Q: A lone histidine sits among the arginines and glycines of this site. What protein does it belong to?

A: The phenylpyruvate tautomerase PptA from Geodermatophilales, a member of the 4-oxalocrotonate tautomerase family. All the structures and binding effects described here are calculated predictions rather than measurements.

Q: The target sequence is: MPFYTCYTSEDALSADQRAHIAEAITRIHVGHTGAPRGFVRVLFQESAKGDCYTAGEVADFGMIRGVIRAGRSAQTKEALLRDLWELLQTVTGLGDHELLVSVQENPASNAMEGGEVLPEPGQEAQWMARH

The starting design, a 91-residue minibinder, is: SEEEDKRKEAQRELLEKLSLEEVKAILEVMEERAKEYASGEPLSSVLKYPDFSDAASLVMSIFYDAEGDPEAQKKLIEVVREVVAEKEKQQ

In silico complex, binder last:
Amino acid sequence: MPFYTCYTSEDALSADQRAHIAEAITRIHVGHTGAPRGFVRVLFQESAKGDCYTAGEVADFGMIRGVIRAGRSAQTKEALLRDLWELLQTVTGLGDHELLVSVQENPASNAMEGGEVLPEPGQEAQWMARH
Amino acid sequence: SEEEDKRKEAQRELLEKLSLEEVKAILEVMEERAKEYASGEPLSSVLKYPDFSDAASLVMSIFYDAEGDPEAQKKLIEVVREVVAEKEKQQ
């Protein structure tokens, strides 16, 4: 963990744009948290044309949803959200009412990687020494 | 104290694995973040900073985990400054 998903309508992003977003999300997460790059996963999901709705009407939007370890401050989470918002807005050109970014916290004890439960924030050095 | 000495030694071990340029880069970020935490200003974007290696990011995670404890953050910054000065003398 973390795990980020970027949602758009089909054909909204080129392969180059997806690669750019994936690298930028990785840098954003590492830069705010110090998590190793190898833990940052990014997925892209597209909806078919006409399958995106806002206020009950067909309308395209862009969204980034992240699942991150619990224990980050509100100030750090806001900074993470601001960077994700700026990234998605810049790449897609979508307006303020067509974008959503969010993070969902998950306790480290609720995640497993490498066959082991993840370390709490601040214990990464001890965990890395074992792996 | 013995606990403080152990903490500093562990921090120095992590920092000694980094290049001079990496240690300078994390110091600059730490100093900016410390001012932002103290003022309550929104934290600046990290996209303006260079990519950190896994080792440098681990040091940054220690700093971020000390958020809300300005004395602990200051002590880490002091250790980072000492390591910068030591590495500069070795050039």

Each round makes swaps in the reference, the best binder so far. What does Ser61Gln, in the binder's third helix, do?

A: Computed binding stays about the same. Neither version has a reliably predicted position on the target, so there are no contacts to compare. The start remains the reference.

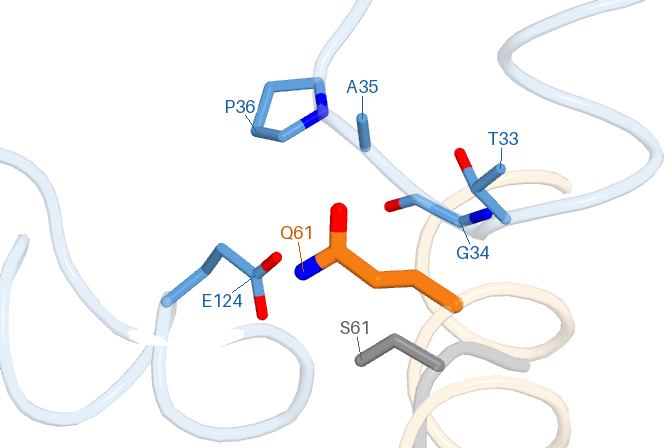
Ser61Gln near target Thr33, Gly34 and Glu124, with the old side chain gray, the new one orange and target residues blue. In every panel, a dashed line is a polar contact in that particular model; a bond that most other predictions lack is treated as absent in the text.

Q: What about Leu47Tyr, in a binder loop?

A: It is predicted to stabilize the complex greatly. A well-defined binding mode appears, with Tyr47 against the target's Arg27 and Ile28. A broad aromatic ring plausibly suits both the flat end of arginine and the greasy isoleucine. This becomes the reference.

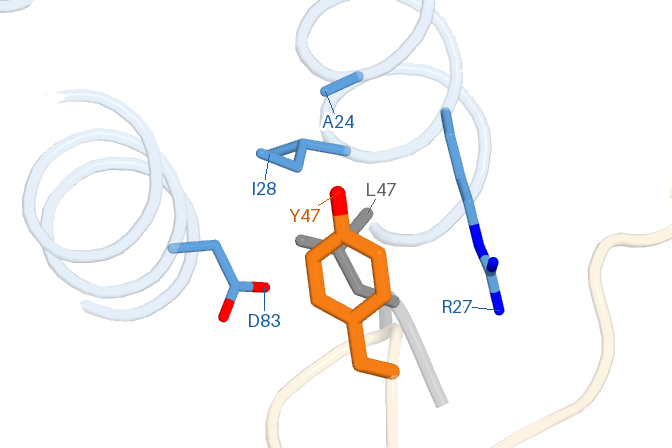
Leu47Tyr with target Ala24, Arg27, Ile28 and Asp83.

Q: How does Asp65Leu, in the third helix, fare?

A: Computed binding goes down sharply. Asp65 forms salt bridges with the target's Arg69 and Arg72 and rests against its Gly122. Leucine touches target Gly34 and Gly122 but has no charge to offer the arginines. That loss seems to outweigh any relief from repulsion by the target's nearby Glu124.

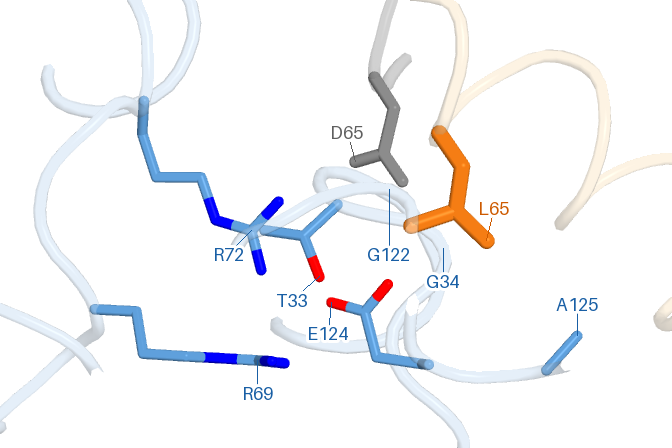
Asp65Leu with target Gly34, Arg69, Arg72, Gly122 and Glu124.

Q: And Leu58Gln together with Asp65Tyr, both in that helix?

A: The pair is disfavored by the calculation. Gln58 loses leucine's faint contact with target Met128. Tyr65 lies against the target's Pro121, Gly122 and Glu124, hydrogen bonding to the last. Binder Ser61 gains a hydrogen bond to the backbone of target Gly34, and binder Tyr64 rests on target Gly31. These gains apparently fail to replace the salt bridges, though this round cannot separate the swaps.

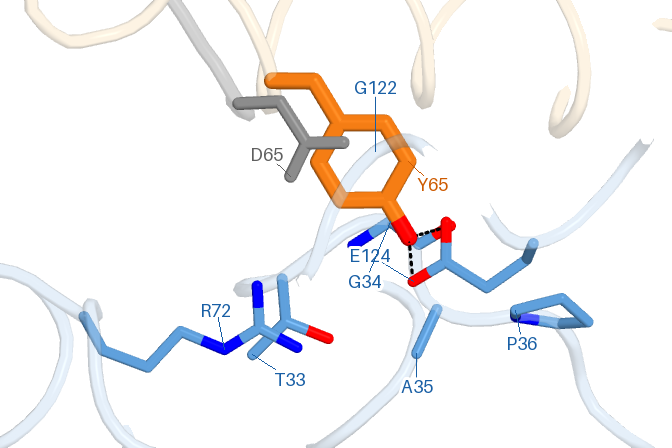
Asp65Tyr with target Gly34, Arg72, Gly122 and Glu124.

Q: What happens with Tyr37Trp in the second helix and Ile62Met in the third?

A: Together they are predicted to destabilize the complex. Trp37 sits more fully on target Gln75 than tyrosine does, while Met62, like isoleucine, only grazes target Ala125. Binder Ser57 and Asp65 also gain contact with target Gly34 and Pro121, respectively. The contacts don't explain the decline.

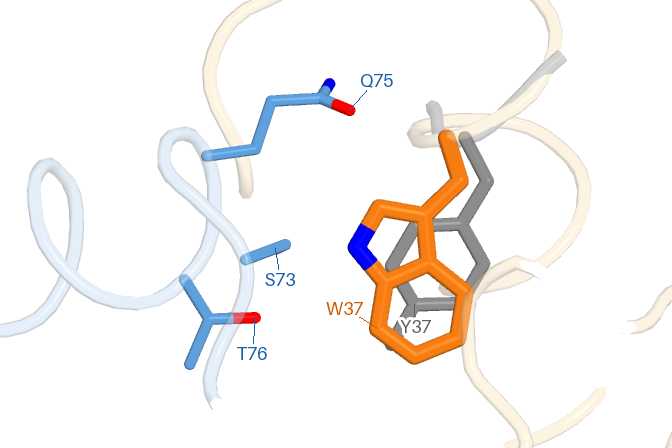
Tyr37Trp with target Ser73, Gln75 and Thr76.

Q: Suppose Tyr37His is paired with Ser61Leu?

A: Computed binding goes down. His37 skims target Gln75 much as tyrosine does. Leu61 keeps serine's contact with target Gly34 and extends to Glu124, and binder Asp65 reaches target Pro121. A greasy side chain beside a carboxylate may be a poor match, but either swap could be responsible.

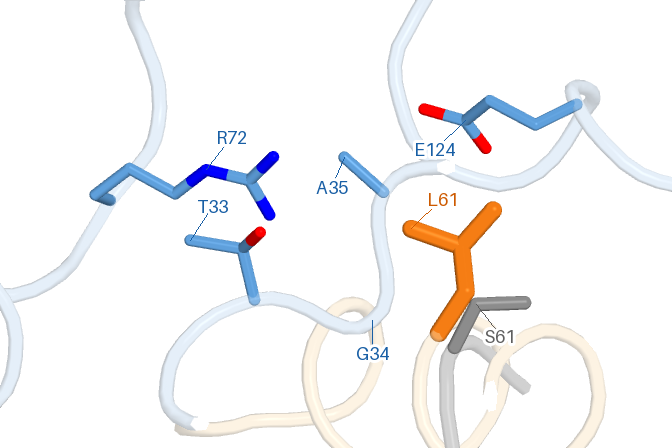
Ser61Leu with target Thr33, Gly34, Arg72 and Glu124.

Q: What does Ser44Val do in the binder's loop?

A: The calculation strongly disfavors it. Both residues only brush target His32, and binder Asp65 gains contact with target Pro121, so the interface offers no clear cause. Perhaps the loop's shape depends on a small, polar serine.

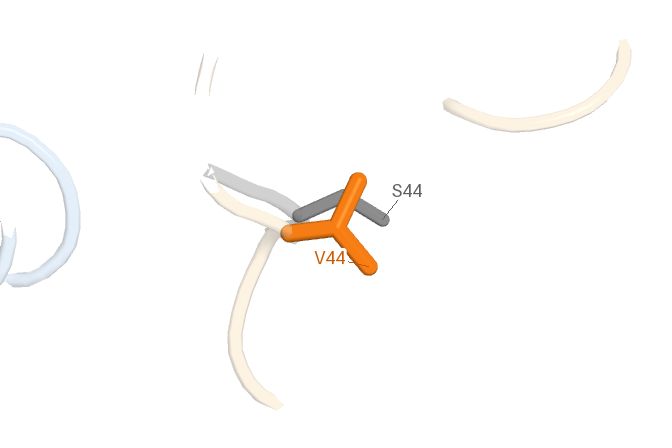
Ser44Val, with no target residue close enough to be drawn.

Q: How about Leu43Val in that loop, along with Asp65Ile?

A: They are predicted to destabilize the complex severely. In the reference, Leu43 nestles against target Gln75 and Ala79, while Asp65 pairs with the arginines. The variant has no dependable placement. Shortening one side chain and removing the other's charge could both contribute.

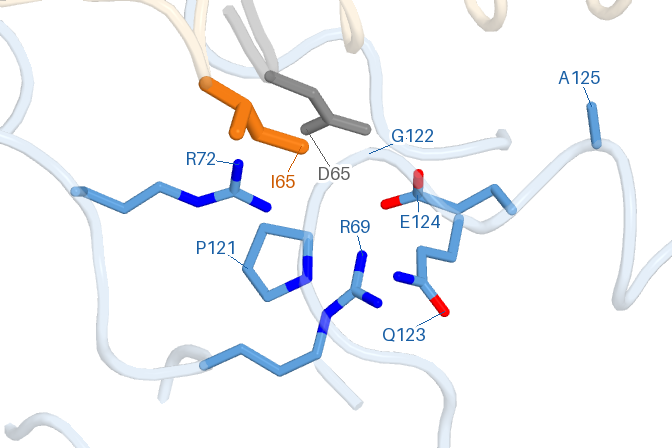
Asp65Ile with target Arg69, Arg72, Pro121, Gly122 and Glu124.

Q: What comes of Tyr64Gln, in the third helix?

A: There is a large drop in computed binding. Tyr64 hydrogen bonds to the backbone of target Gly31 and lies over His32 and Thr33. Glutamine bonds to the target backbone at Gly31, His32 and Gly34 and still touches Thr33, but no longer packs against His32. The ring's surface seems to be worth more than extra hydrogen bonds, which must compete with water.

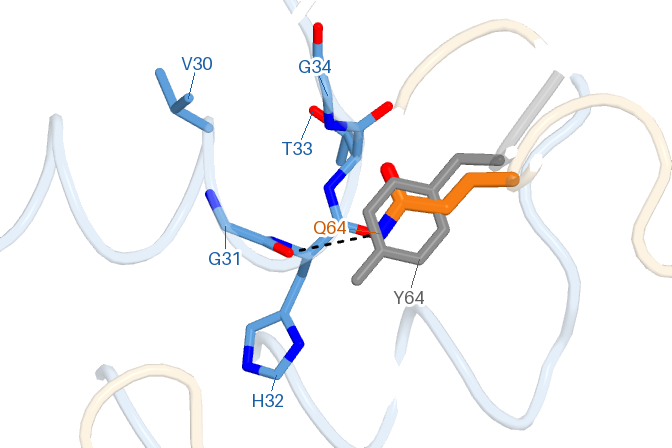
Tyr64Gln with target Val30, Gly31, His32, Thr33 and Gly34.

Q: And Leu43Lys combined with Leu58Val?

A: This combination is heavily disfavored by the calculation, and the binder cannot be placed with confidence. Leu58 only skims target Met128 in the reference, so a charge replacing Leu43 beside target Gln75 and Ala79 is the likelier cause, though it is not isolated here.

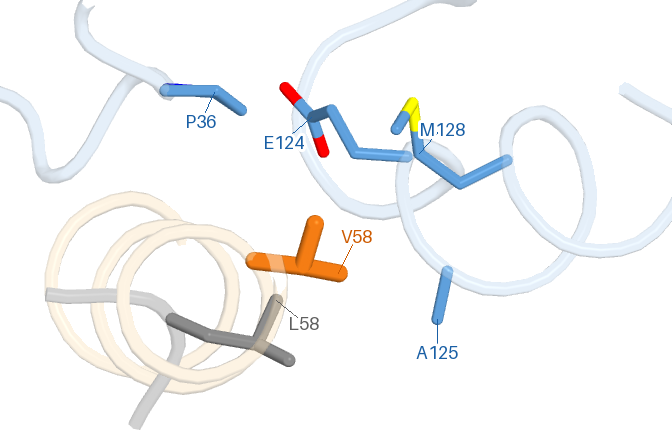
Leu58Val with target Pro36, Glu124, Ala125 and Met128.

Q: What does Asp65Tyr do by itself?

A: Computed binding falls steeply. The ring rests on target Pro121 and Gly122, with neither the salt bridges nor the hydrogen bond to target Glu124 seen alongside Leu58Gln. That partner apparently softens the loss. Leucine and tyrosine both point to a need for negative charge here.

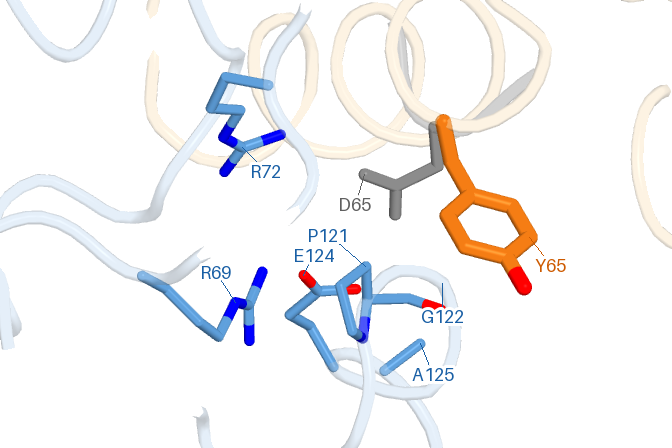
Asp65Tyr with target Arg69, Arg72, Pro121, Gly122 and Glu124.

Q: What about Pro50Gln, in the loop?

A: It is predicted to destabilize the complex greatly, leaving no trustworthy binding mode. Pro50 makes only glancing contact with target Arg27, too little to explain this. Proline restricts the backbone, so it may hold neighboring binder residues in position.

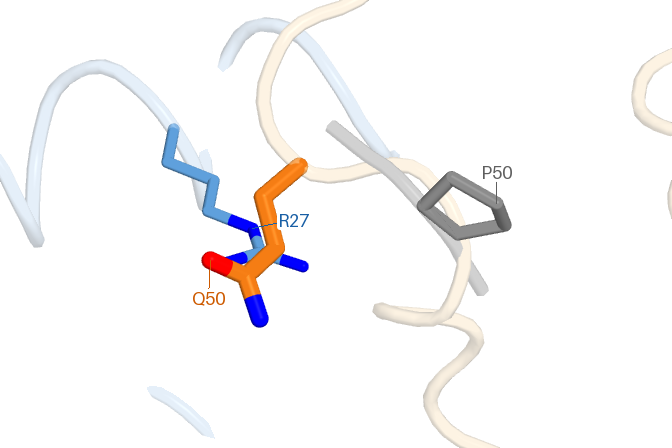
Pro50Gln laid onto the earlier design's pose, with target Arg27.

Q: How does the binder fare with Glu36Lys, in the second helix, and Tyr47Leu?

A: The calculation disfavors the pair. Lys36 keeps the backbone hydrogen bond to target Gln75. Leu47 still touches target Ile28 but not Arg27. Binder Asp51 also loses contact with Arg27 and moves away from target Glu23, while binder Tyr64 gains contact with target Gly31 and Gly34. The result fits a role for the ring at 47, although the charge reversal may matter too.

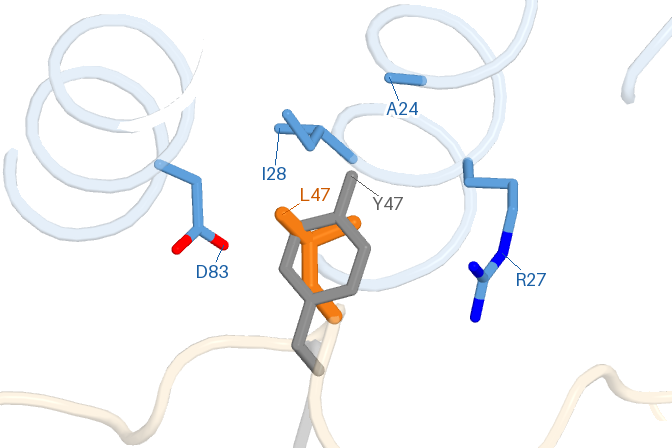
Tyr47Leu with target Ala24, Arg27, Ile28 and Asp83.

Q: What follows from Tyr49Phe in the loop and Ser57Ala in the third helix?

A: Computed binding goes up. Phe49 keeps the backbone hydrogen bond to target Arg27, which needs no side-chain hydroxyl. Where Ser57 brushes target Val30 and Gly34, alanine settles against Gly34, and binder Asp65 adds contact with target Pro121. A methyl group may suit that exposed backbone, but neither swap can be credited alone. Both enter the reference.

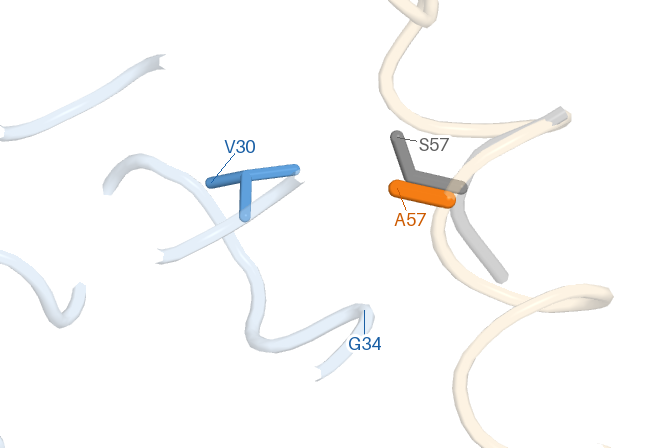
Ser57Ala with target Val30 and Gly34.

Q: And Gly40Val, in the loop?

A: It is strongly disfavored by the calculation. Glycine's light touch on target Gln75 disappears, as does the backbone hydrogen bond from binder Glu41 to that residue. Binder Arg33 gains a hydrogen bond to target His32, without making up the loss. Glycine probably permits a turn that branched valine cannot adopt.

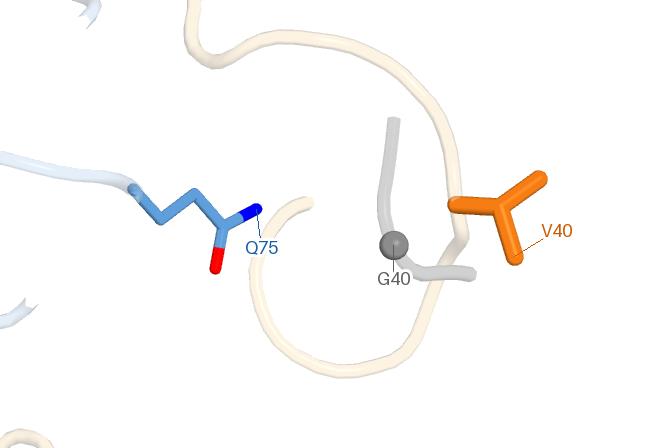
Gly40Val with target Gln75.

Q: What does Leu43Asp do?

A: Computed binding drops sharply, and the predicted placement becomes unreliable. Short, charged aspartate is a poor substitute for leucine against target Gln75 and Ala79. This swap isolates the position and, in keeping with the valine and lysine variants, suggests a need for both reach and hydrophobicity.

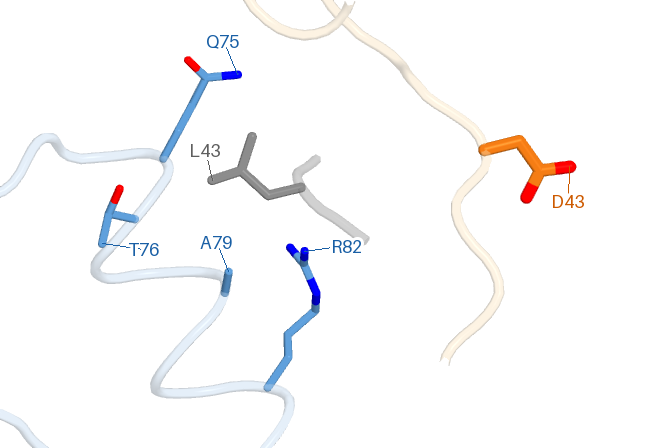
Leu43Asp laid onto the earlier design's pose, with target Gln75, Thr76, Ala79 and Arg82.

Q: How does Asp51Pro, in the loop, turn out?

A: It is predicted to stabilize the complex. Asp51 touches target Arg27 but sits near the like charge of target Glu23. Proline keeps the contact, removes the repulsion and may stiffen the loop. Binder Glu67 also comes to rest on target Ser73. This becomes the reference.

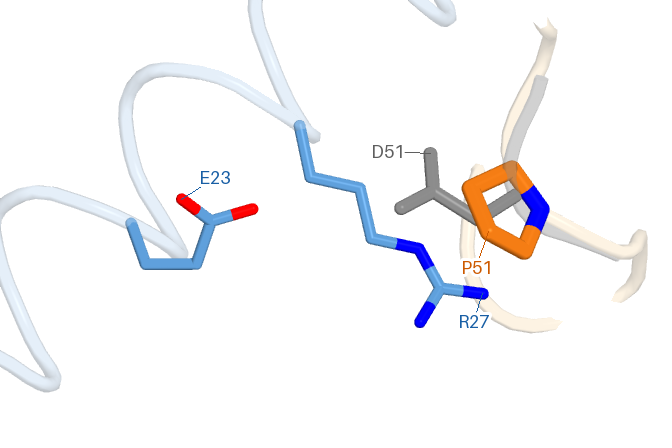
Asp51Pro with target Glu23 and Arg27.

Q: Which design is best overall?

A: The one carrying Leu47Tyr, Tyr49Phe, Asp51Pro and Ser57Ala. Its computed binding is far above the start's, and its interface is confidently predicted.

Its sequence is: SEEEDKRKEAQRELLEKLSLEEVKAILEVMEERAKEYASGEPLSSVYKFPPFSDAAALVMSIFYDAEGDPEAQKKLIEVVREVVAEKEKQQ

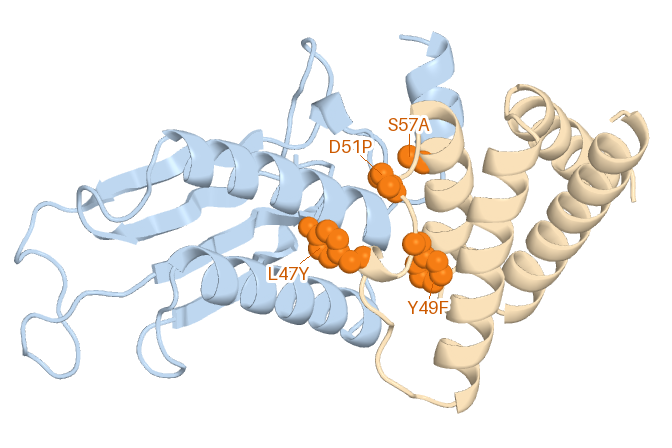
The whole final complex, with the target pale blue, the binder pale orange and side chains that differ from the start as orange spheres.

Q: So what does this target want from a binder?

A: The predictions favor a loop with hydrophobic side chains laid against the target's helices. Leucine at binder position 43 meets target Gln75 and Ala79, and tyrosine at 47 covers target Arg27 and Ile28. Binder Val46 and Phe52, though never varied, add packing around target Gly31. Hydrogen bonds run from binder Glu41, Ser45 and Phe49 to target Gln75, Asp83 and Arg27, respectively. Gly40, Ser44 and Pro50 seem to maintain the binder loop's shape, and proline is preferred to aspartate at 51.

On the binder's third helix, the predictions favor an aromatic ring at 64 over target His32 and Thr33, and a carboxylate at 65 for target Arg69 and Arg72. Small residues at 57 and 61 appear to suit target Gly34, though that evidence comes from paired swaps.

They argue against charge at binder position 43, negative charge near target Glu23, disturbing the loop's glycine or Pro50, and trading the salt bridges or the ring at 64 for other contacts, however plentiful those look.